# Ranking nanobody variants against a MoaD/ThiS family protein

The target was a MoaD/ThiS family protein from Legionellaceae: MEVSVSFPGALNHLSNSFIVNDKIYWKELLSDVLKTKYKYLFEDDLPKDYILLYLNGIKIDTLNYIKLTDKDSLNILSAISGG

The starting nanobody, numbered sequentially like the target and not by an antibody scheme, was: QVQLVETGGGLVQPGGSLRLSCAASGFTVSQYIMGWARQVPGKGLEWVSYIISDGGTLYQSSVKGRFTISRDNAKSTVYLQMNSLKPEDTAVYYCARASSPVAIPGGPGGFAYWGQGTQVTVSS

Structure prediction before any mutation:
């Protein structure tokens, strides 16, 4: 299957479409792509407070237990918190 | 040691068919994304097709409906059946294995291991 991911800020160079080998969870894909940089976006498998996740244009609070679907588009954004 | 050896290239007339074979050794073919790419004369390398672990396939739009990628896990072999061949299909065809067993970025840059290629020439 093929999916796309848009990464924010300094991680934007990792943004791409990906050919995925198996039916896996989003967490597994992001762990493979981000490697040690995973910790900059997520803490204990939840996005950090300033990170927004949009799956197919719909805001979601977590990627836990969400499997990849062909042609999924994940946009990961960094929000500026107003305080 | 990963090795990939392509065979089955040759000269064929427009509208004809060829079947390419890729003999793989040093790894389990069903555990990796496998693919075919081609080097068109005077142009860059372009991806042609992928096959993934569960047997799912993907094709470049220019070959979809004419080419079929398949895999025989018992023989450690990947195939590319090329039907309705056109002169623009003339290229050196390479078998390739993904750099990761999980996912790769699209295009030929996601492959780490390549065969030596087999020439396909479609000409009258």
């Amino acid at each position: 299957m093929e999916v796309s991911v848009s990464f924010p800020g300094a991680l934007n160079h990792l943004s791409n479409s990906f050919i995925v080998n198996d039916k896996i969870y989003w967490k597994e894909l992001l762990s493979d792509v981000l490697k040690t940089k995973y910790k900059y976006l997520f803490e204990d498998d939840l996005p950090k407070d300033y990170i927004l996740l949009y799956l197919n244009g719909i805001k979601i609070d977590t990627l836990n237990y969400i499997k990849l679907t062909d042609k999924d588009s994940l946009n990961i954004l960094s929000a500026i918190s107003g305080g | 040691q990963v090795q990939l050896v392509e065979t089955g290239g040759g000269l064929v007339q427009p509208g004809g068919s060829l079947r390419l074979s890729c003999a793989a050794s040093g790894f389990t073919v069903s555990q990796y994304i496998m693919g075919w790419a081609r080097q068109v004369p005077g142009k860059g390398l372009e991806w042609v097709s992928y096959i993934i672990s569960d047997g799912g396939t993907l094709y470049q739009s220019s070959v979809k409906g004419r080419f079929t990628i398949s895999r025989d896990n018992a023989k450690s072999t990947v195939y590319l059946q090329m039907n309705s061949l056109k002169p623009e299909d003339t290229a050196v065809y390479y078998c390739a294995r993904a750099s990761s067993p999980v996912a790769i970025p699209g295009g030929p840059g996601g492959f780490a291991y390549w065969g030596q290629g087999t020439q396909v020439t479609v000409s009258s």

All structures and outcomes here were computed, and only experiments could confirm them.

Trial 1. Ile52Thr/Ser100Thr changed a nanobody CDR2 residue that rested against target Asn21 and a CDR3 serine that hydrogen-bonded to target Asp32. The result was a predicted loss relative to the start. The variant could not be placed reliably on the target, and neither mutation could be blamed alone.

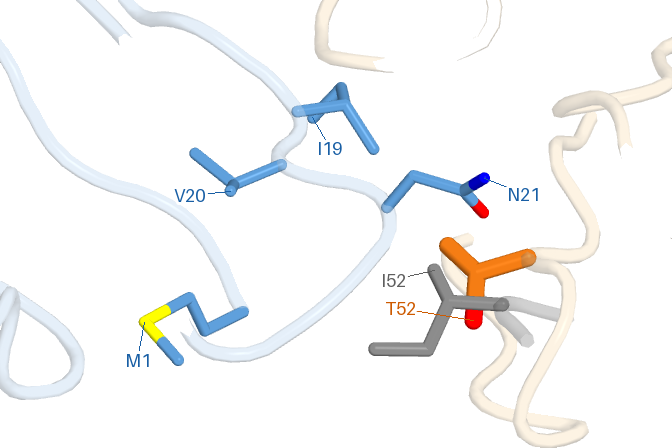
Ile52Thr is shown near target Ile19, Val20 and Asn21, with the old side chain gray, the new one orange and target residues blue. Dashes in these pictures mark polar contacts in a single prediction; only those that persist from model to model count as bonds in the text.

Trial 2. Ile52Thr/Leu58Asp/Gly106Lys altered CDR2 contacts with target Asn21 and Ile19, plus a CDR3 glycine whose backbone bonded to that of target Ser17. This was computed to be favorable and became the best design so far. Thr52 still touched target Asn21, while Asp58 sat near the like charge of target Glu2. Lys106 kept the backbone bond and added packing and a salt bridge with that glutamate, which probably outweighed the repulsion.

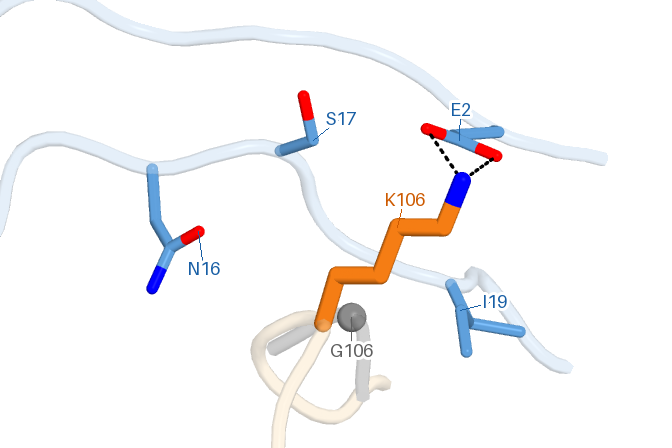
Gly106Lys is shown with target Glu2, Asn16, Ser17 and Ile19.

Trial 3. Pro105Lys replaced a CDR3 proline lying against target Asn16 and Phe18. It brought a predicted gain and was carried forward. Lysine touched the same residues, while binder Ile33 and Asp54 picked up contacts with target Val20 and Asp22, respectively. Removing the rigid proline ring may have let the nanobody settle more closely.

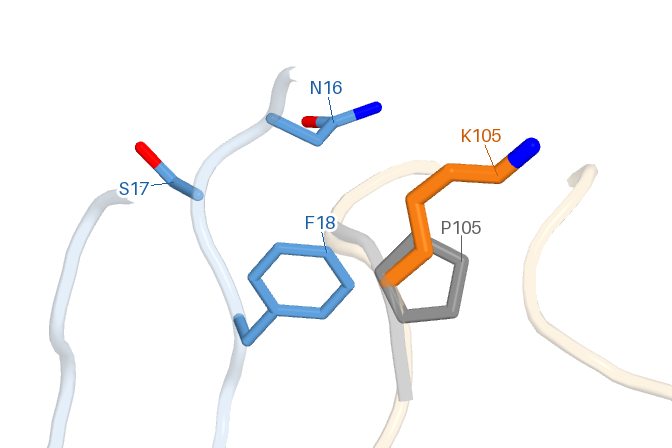
Pro105Lys appears beside target Asn16, Ser17 and Phe18.

Trial 4. Ile33Lys/Asp54Leu/Ala103Gln spanned all three CDRs. Binder Ile33 had touched target Val20 and Asn21, Asp54 had touched target Asp22, and Ala103 had also met Val20. The variant was far inferior by the score and had no dependable binding geometry. Long polar side chains may have fitted poorly around the nonpolar valine.

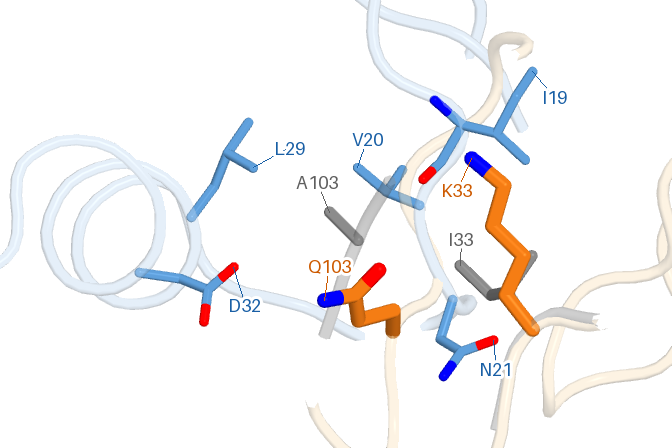
Ala103Gln and Ile33Lys are overlaid on the earlier design's pose, near target Val20, Asn21, Leu29 and Asp32.

Trial 5. Pro101Ser changed a CDR3 residue whose backbone hydrogen-bonded to target Asn21. It was computed to be unfavorable. The bond survived, but binder Ile33 lost its contact with that asparagine, suggesting that this proline helped hold the neighboring loops in shape.

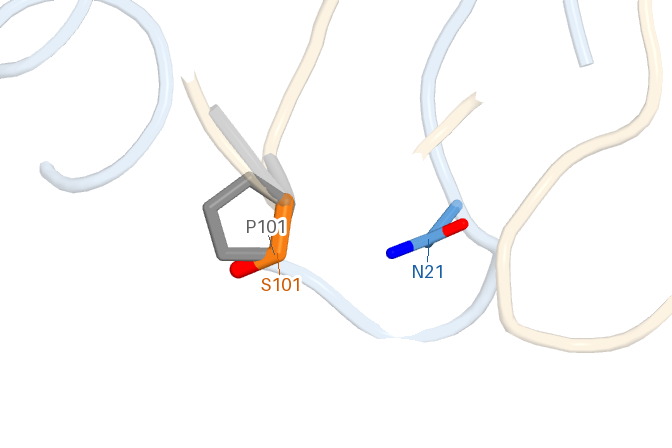
Pro101Ser is shown next to target Asn21.

Trial 6. Ser53Asn/Pro101Gln/Ile104Tyr replaced two hydrogen-bond partners of target Asn21, in CDR2 and CDR3, and a CDR3 isoleucine that met target Ile19 through both backbone and side chain. A large predicted loss followed, with the complex left uncertain. All three replacements were bigger and may have crowded the target strand.

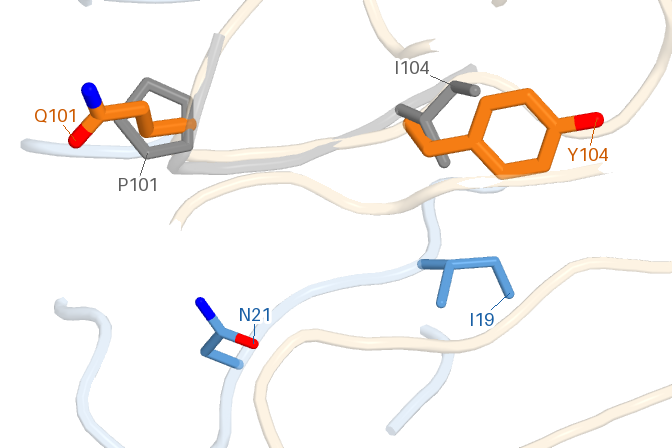
Ile104Tyr and Pro101Gln appear with target Ile19 and Asn21.

Trial 7. Asp54Ser removed a CDR2 negative charge that lay against the similarly charged target Asp22. By the score, it was inferior to the best design so far. Serine kept the contact and added a hydrogen bond, so the contacts did not explain the loss. Relieving an apparent repulsion was no guarantee of improvement.

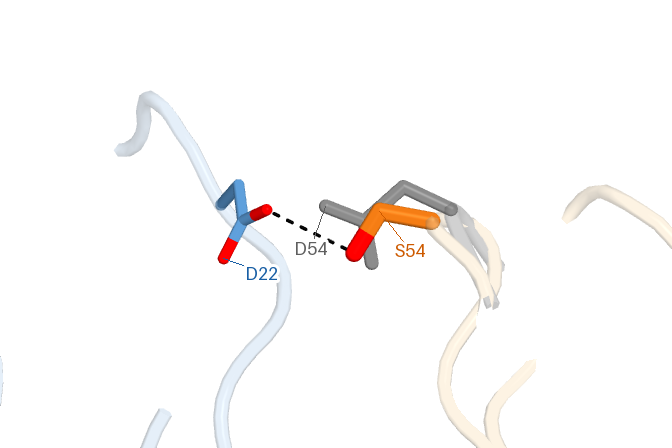
Asp54Ser is shown beside target Asp22.

Trial 8. Tyr50Asp/Ile104Gln changed a CDR2 and a CDR3 side chain that both leaned on target Ile19. The pair was computed to be strongly unfavorable. Asp50 hardly reached that isoleucine, although Gln104 kept its contact and backbone bond. Binder Gln31 gained a backbone hydrogen bond to target Asn21, but the contacts gained in trial 3 disappeared. Polar groups probably made a poor cover for the target's hydrophobic side chain.

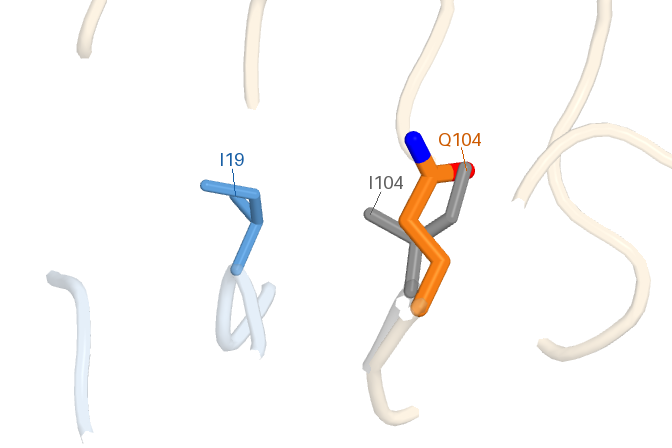
Ile104Gln is shown with target Ile19.

Trial 9. Gln31Asn/Ser100Arg/Lys105Trp altered a CDR1 residue that grazed target Asn21, the CDR3 serine bonded to target Asp32, and the CDR3 lysine against target Asn16 and Phe18. The predicted loss was large, and no trustworthy arrangement emerged. Arginine can pair with aspartate, but its bulk, or that of tryptophan, may have been too much here.

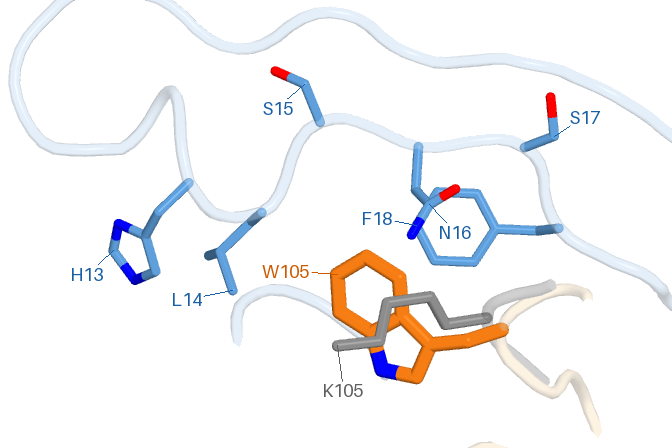
Lys105Trp appears alongside target residues His13 through Phe18.

Trial 10. Thr52Ile/Asp58Leu restored the starting residues in CDR2, where Thr52 by now only brushed target Ile19, Val20 and Asn21, and Asp58 lay near target Glu2. The variant was superior by the score and became the best design so far. Ile52 rested on target Asn21, Leu58 covered target Ile19, and binder Val102 reached target Ile24. Better packing and less repulsion were the likely reasons, implying that Lys106 had carried trial 2 despite its companions.

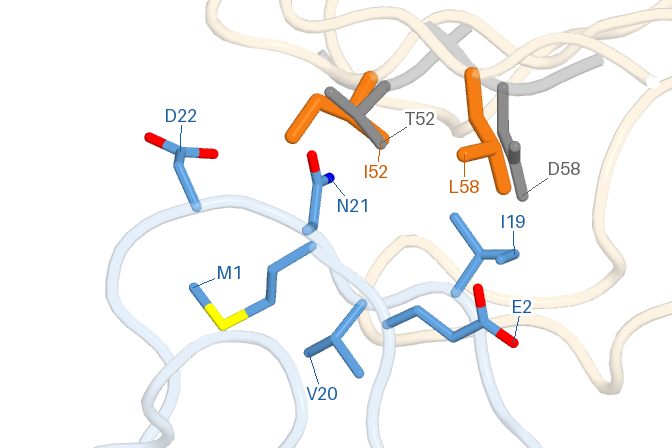
Thr52Ile and Asp58Leu are shown with target Glu2, Ile19, Val20 and Asn21.

Trial 11. Ser100His/Ala103Asn enlarged two small CDR3 residues, one bonded to target Asp32 and the other touching target Val20. This was computed to be highly unfavorable. The nanobody's placement was unresolved, perhaps because one or both positions lacked room.

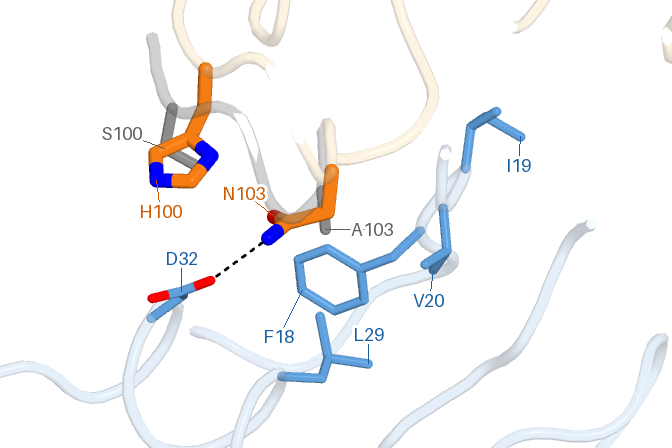
Ala103Asn and Ser100His appear near target Phe18, Val20, Leu29 and Asp32.

Trial 12. Ile52Ser/Val102Asp changed a CDR2 contact with target Asn21 and a CDR3 valine that bonded to that residue's backbone while touching target Ile24 and Asp32. The outcome was a large predicted loss, without a reliable model of the complex. Both mutations removed nonpolar surface, and the new aspartate may have repelled target Asp32.

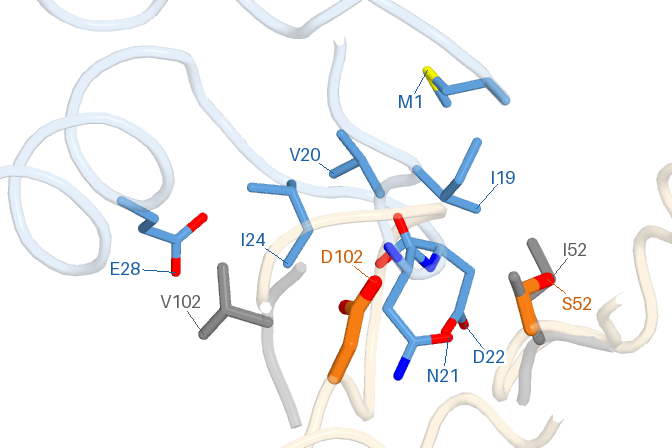
Val102Asp and Ile52Ser are overlaid on the earlier design's pose, near target Asn21, Asp22, Ile24 and Glu28.

Trial 13. Ile33Thr shortened the CDR1 side chain that spanned target Ile19, Val20 and Asn21. This single mutation was far inferior by the score. Threonine made no lasting target contact, binder Asp54 lost its packing with target Asp22, and binder Val102 lost both its backbone bond to target Asn21 and its contact with target Ile24. The isoleucine thus seemed to support the other loops as well.

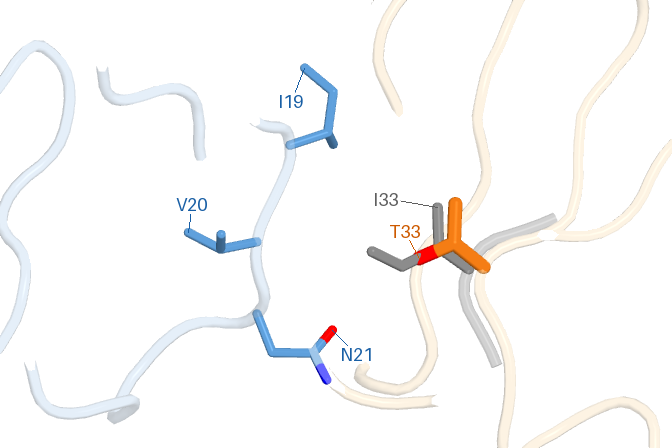
Ile33Thr is shown with target Ile19, Val20 and Asn21.

Trial 14. Ser100Tyr put an aromatic ring in place of the CDR3 serine bonded to target Asp32. A large predicted loss resulted. Tyrosine only skimmed target Asp32 and Lys35, and the hydrogen bond was gone. Both side chains carry a hydroxyl, but tyrosine probably held it too far from the backbone.

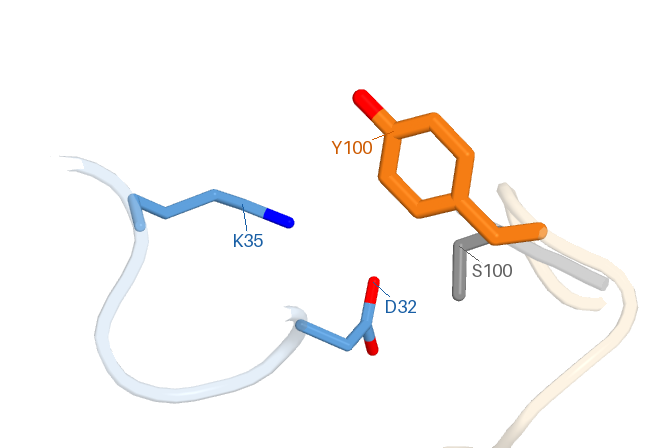
Ser100Tyr appears beside target Asp32 and Lys35.

Trial 15. Ile52Thr/Leu58Asp/Ala103Ile changed the CDR2 contacts with target Asn21 and Ile19 and the CDR3 alanine against target Val20. It was computed to be strongly unfavorable, with no clear binding mode. The CDR2 pair had been tolerated earlier, though at a cost, so crowding by Ile103 plausibly added to the damage.

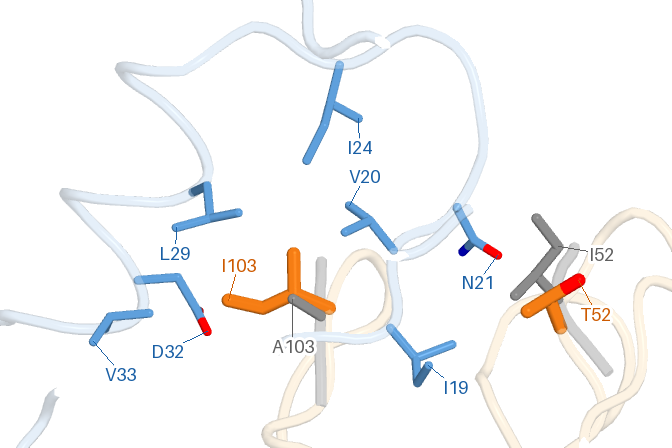
Ala103Ile and Ile52Thr are shown among target Val20, Asn21, Ile24, Leu29 and Asp32.

Trial 16. Ile104Val trimmed one carbon from the CDR3 residue that lay against target Ile19 and bonded to its backbone. It gave a predicted gain and was kept. Valine preserved both interactions, so the contacts offered no clear explanation. The smaller side chain, still hydrophobic and suited to a strand, may have fitted more easily.

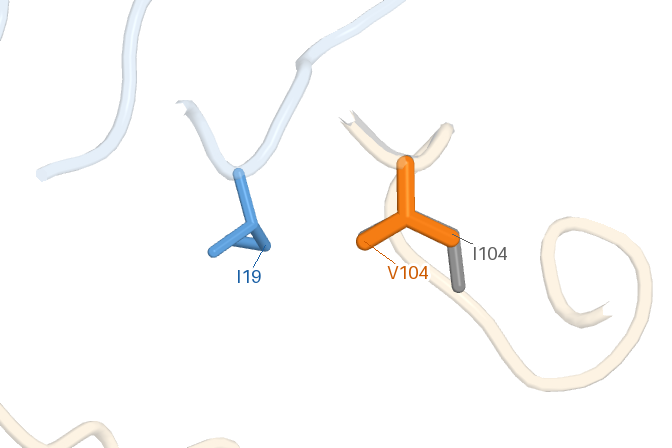
Ile104Val is shown next to target Ile19.

Trial 17. Ile33Met/Tyr50Val/Lys106His changed one residue in each CDR, all touching target Ile19. Binder Ile33 had also met target Val20 and Asn21, and Lys106 had bonded to target Glu2 and Ser17. The variant was much inferior by the score and could not be positioned with confidence. Altered packing may have contributed, as may the mostly neutral histidine, a poor salt-bridge partner.

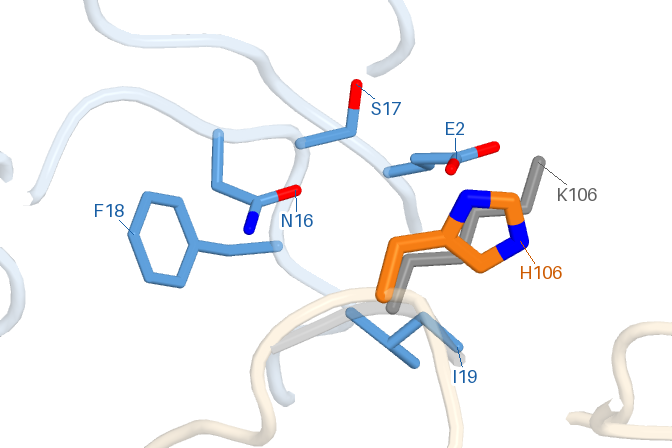
Lys106His appears with target Glu2, Ser17 and Ile19.

Trial 18. Tyr32Ser/Tyr50Trp/Leu58Arg replaced a CDR1 tyrosine in faint contact with target Asn21 and two CDR2 residues covering target Ile19. The predicted loss was large. Ser32 had no stable contact, Trp50 still met the isoleucine, and Arg58 left it for a salt bridge with target Asp70. Binder Ile33 and Val102 lost contact with target Val20 and Ile24, respectively, so the new charge pair apparently did not repay the lost packing.

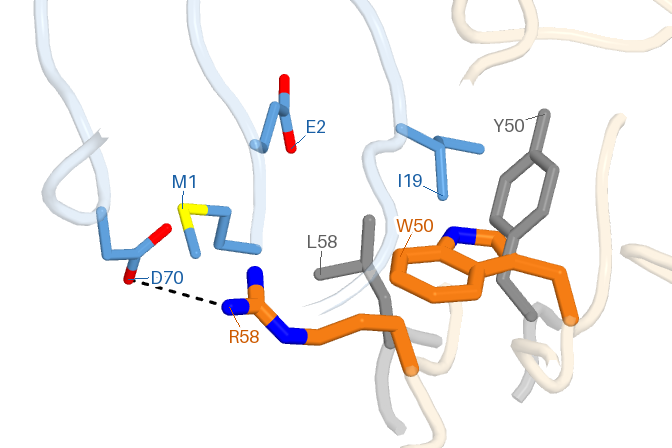
Leu58Arg and Tyr50Trp are shown with target Met1, Glu2, Ile19 and Asp70.

The best design overall came from trial 16 and carried Ile104Val/Pro105Lys/Gly106Lys. It was far superior to the start by the score, and its interface was predicted with moderate confidence.

Its sequence was: QVQLVETGGGLVQPGGSLRLSCAASGFTVSQYIMGWARQVPGKGLEWVSYIISDGGTLYQSSVKGRFTISRDNAKSTVYLQMNSLKPEDTAVYYCARASSPVAVKKGPGGFAYWGQGTQVTVSS

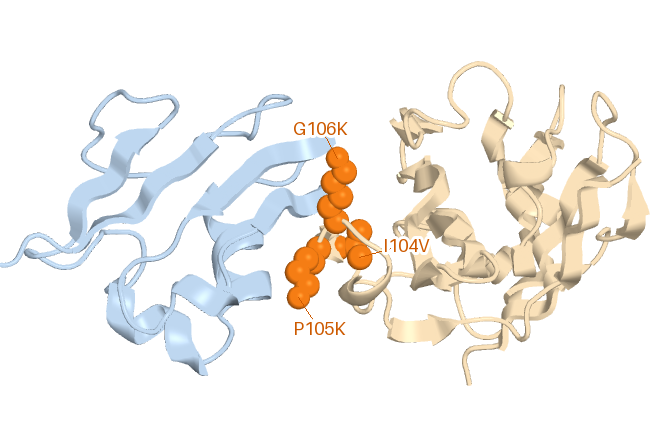
The final complex is shown with the target pale blue, the binder pale orange and the side chains that differ from the start as orange spheres.

The predictions favored a binder whose CDR3 ran along the target strand, with backbone hydrogen bonds from binder positions 102, 104 and 106 to target Asn21, Ile19 and Ser17. They favored a hydrophobic cover over target Ile19, made of binder Ile33, Tyr50, Leu58 and Val104, with Ile33 sensitive even when changed alone. Around target Asn21, binder Ile52 supplied packing, and Ser53 and the Pro101 backbone supplied hydrogen bonds. Compact binder residues suited the nearby surface: Ser100 for target Asp32, Val102 for target Ile24 and Ala103 for target Val20. Lysine was preferred to proline at binder position 105, and lysine at 106 complemented target Glu2.

The predictions argued against a bulky residue at binder position 100, threonine at 33, and serine at 54 or 101. Less certainly, because the evidence came from combined mutations, they also disfavored enlarging binder position 103, placing an acid at 102, and trading the nonpolar cover on target Ile19 for polar or charged side chains.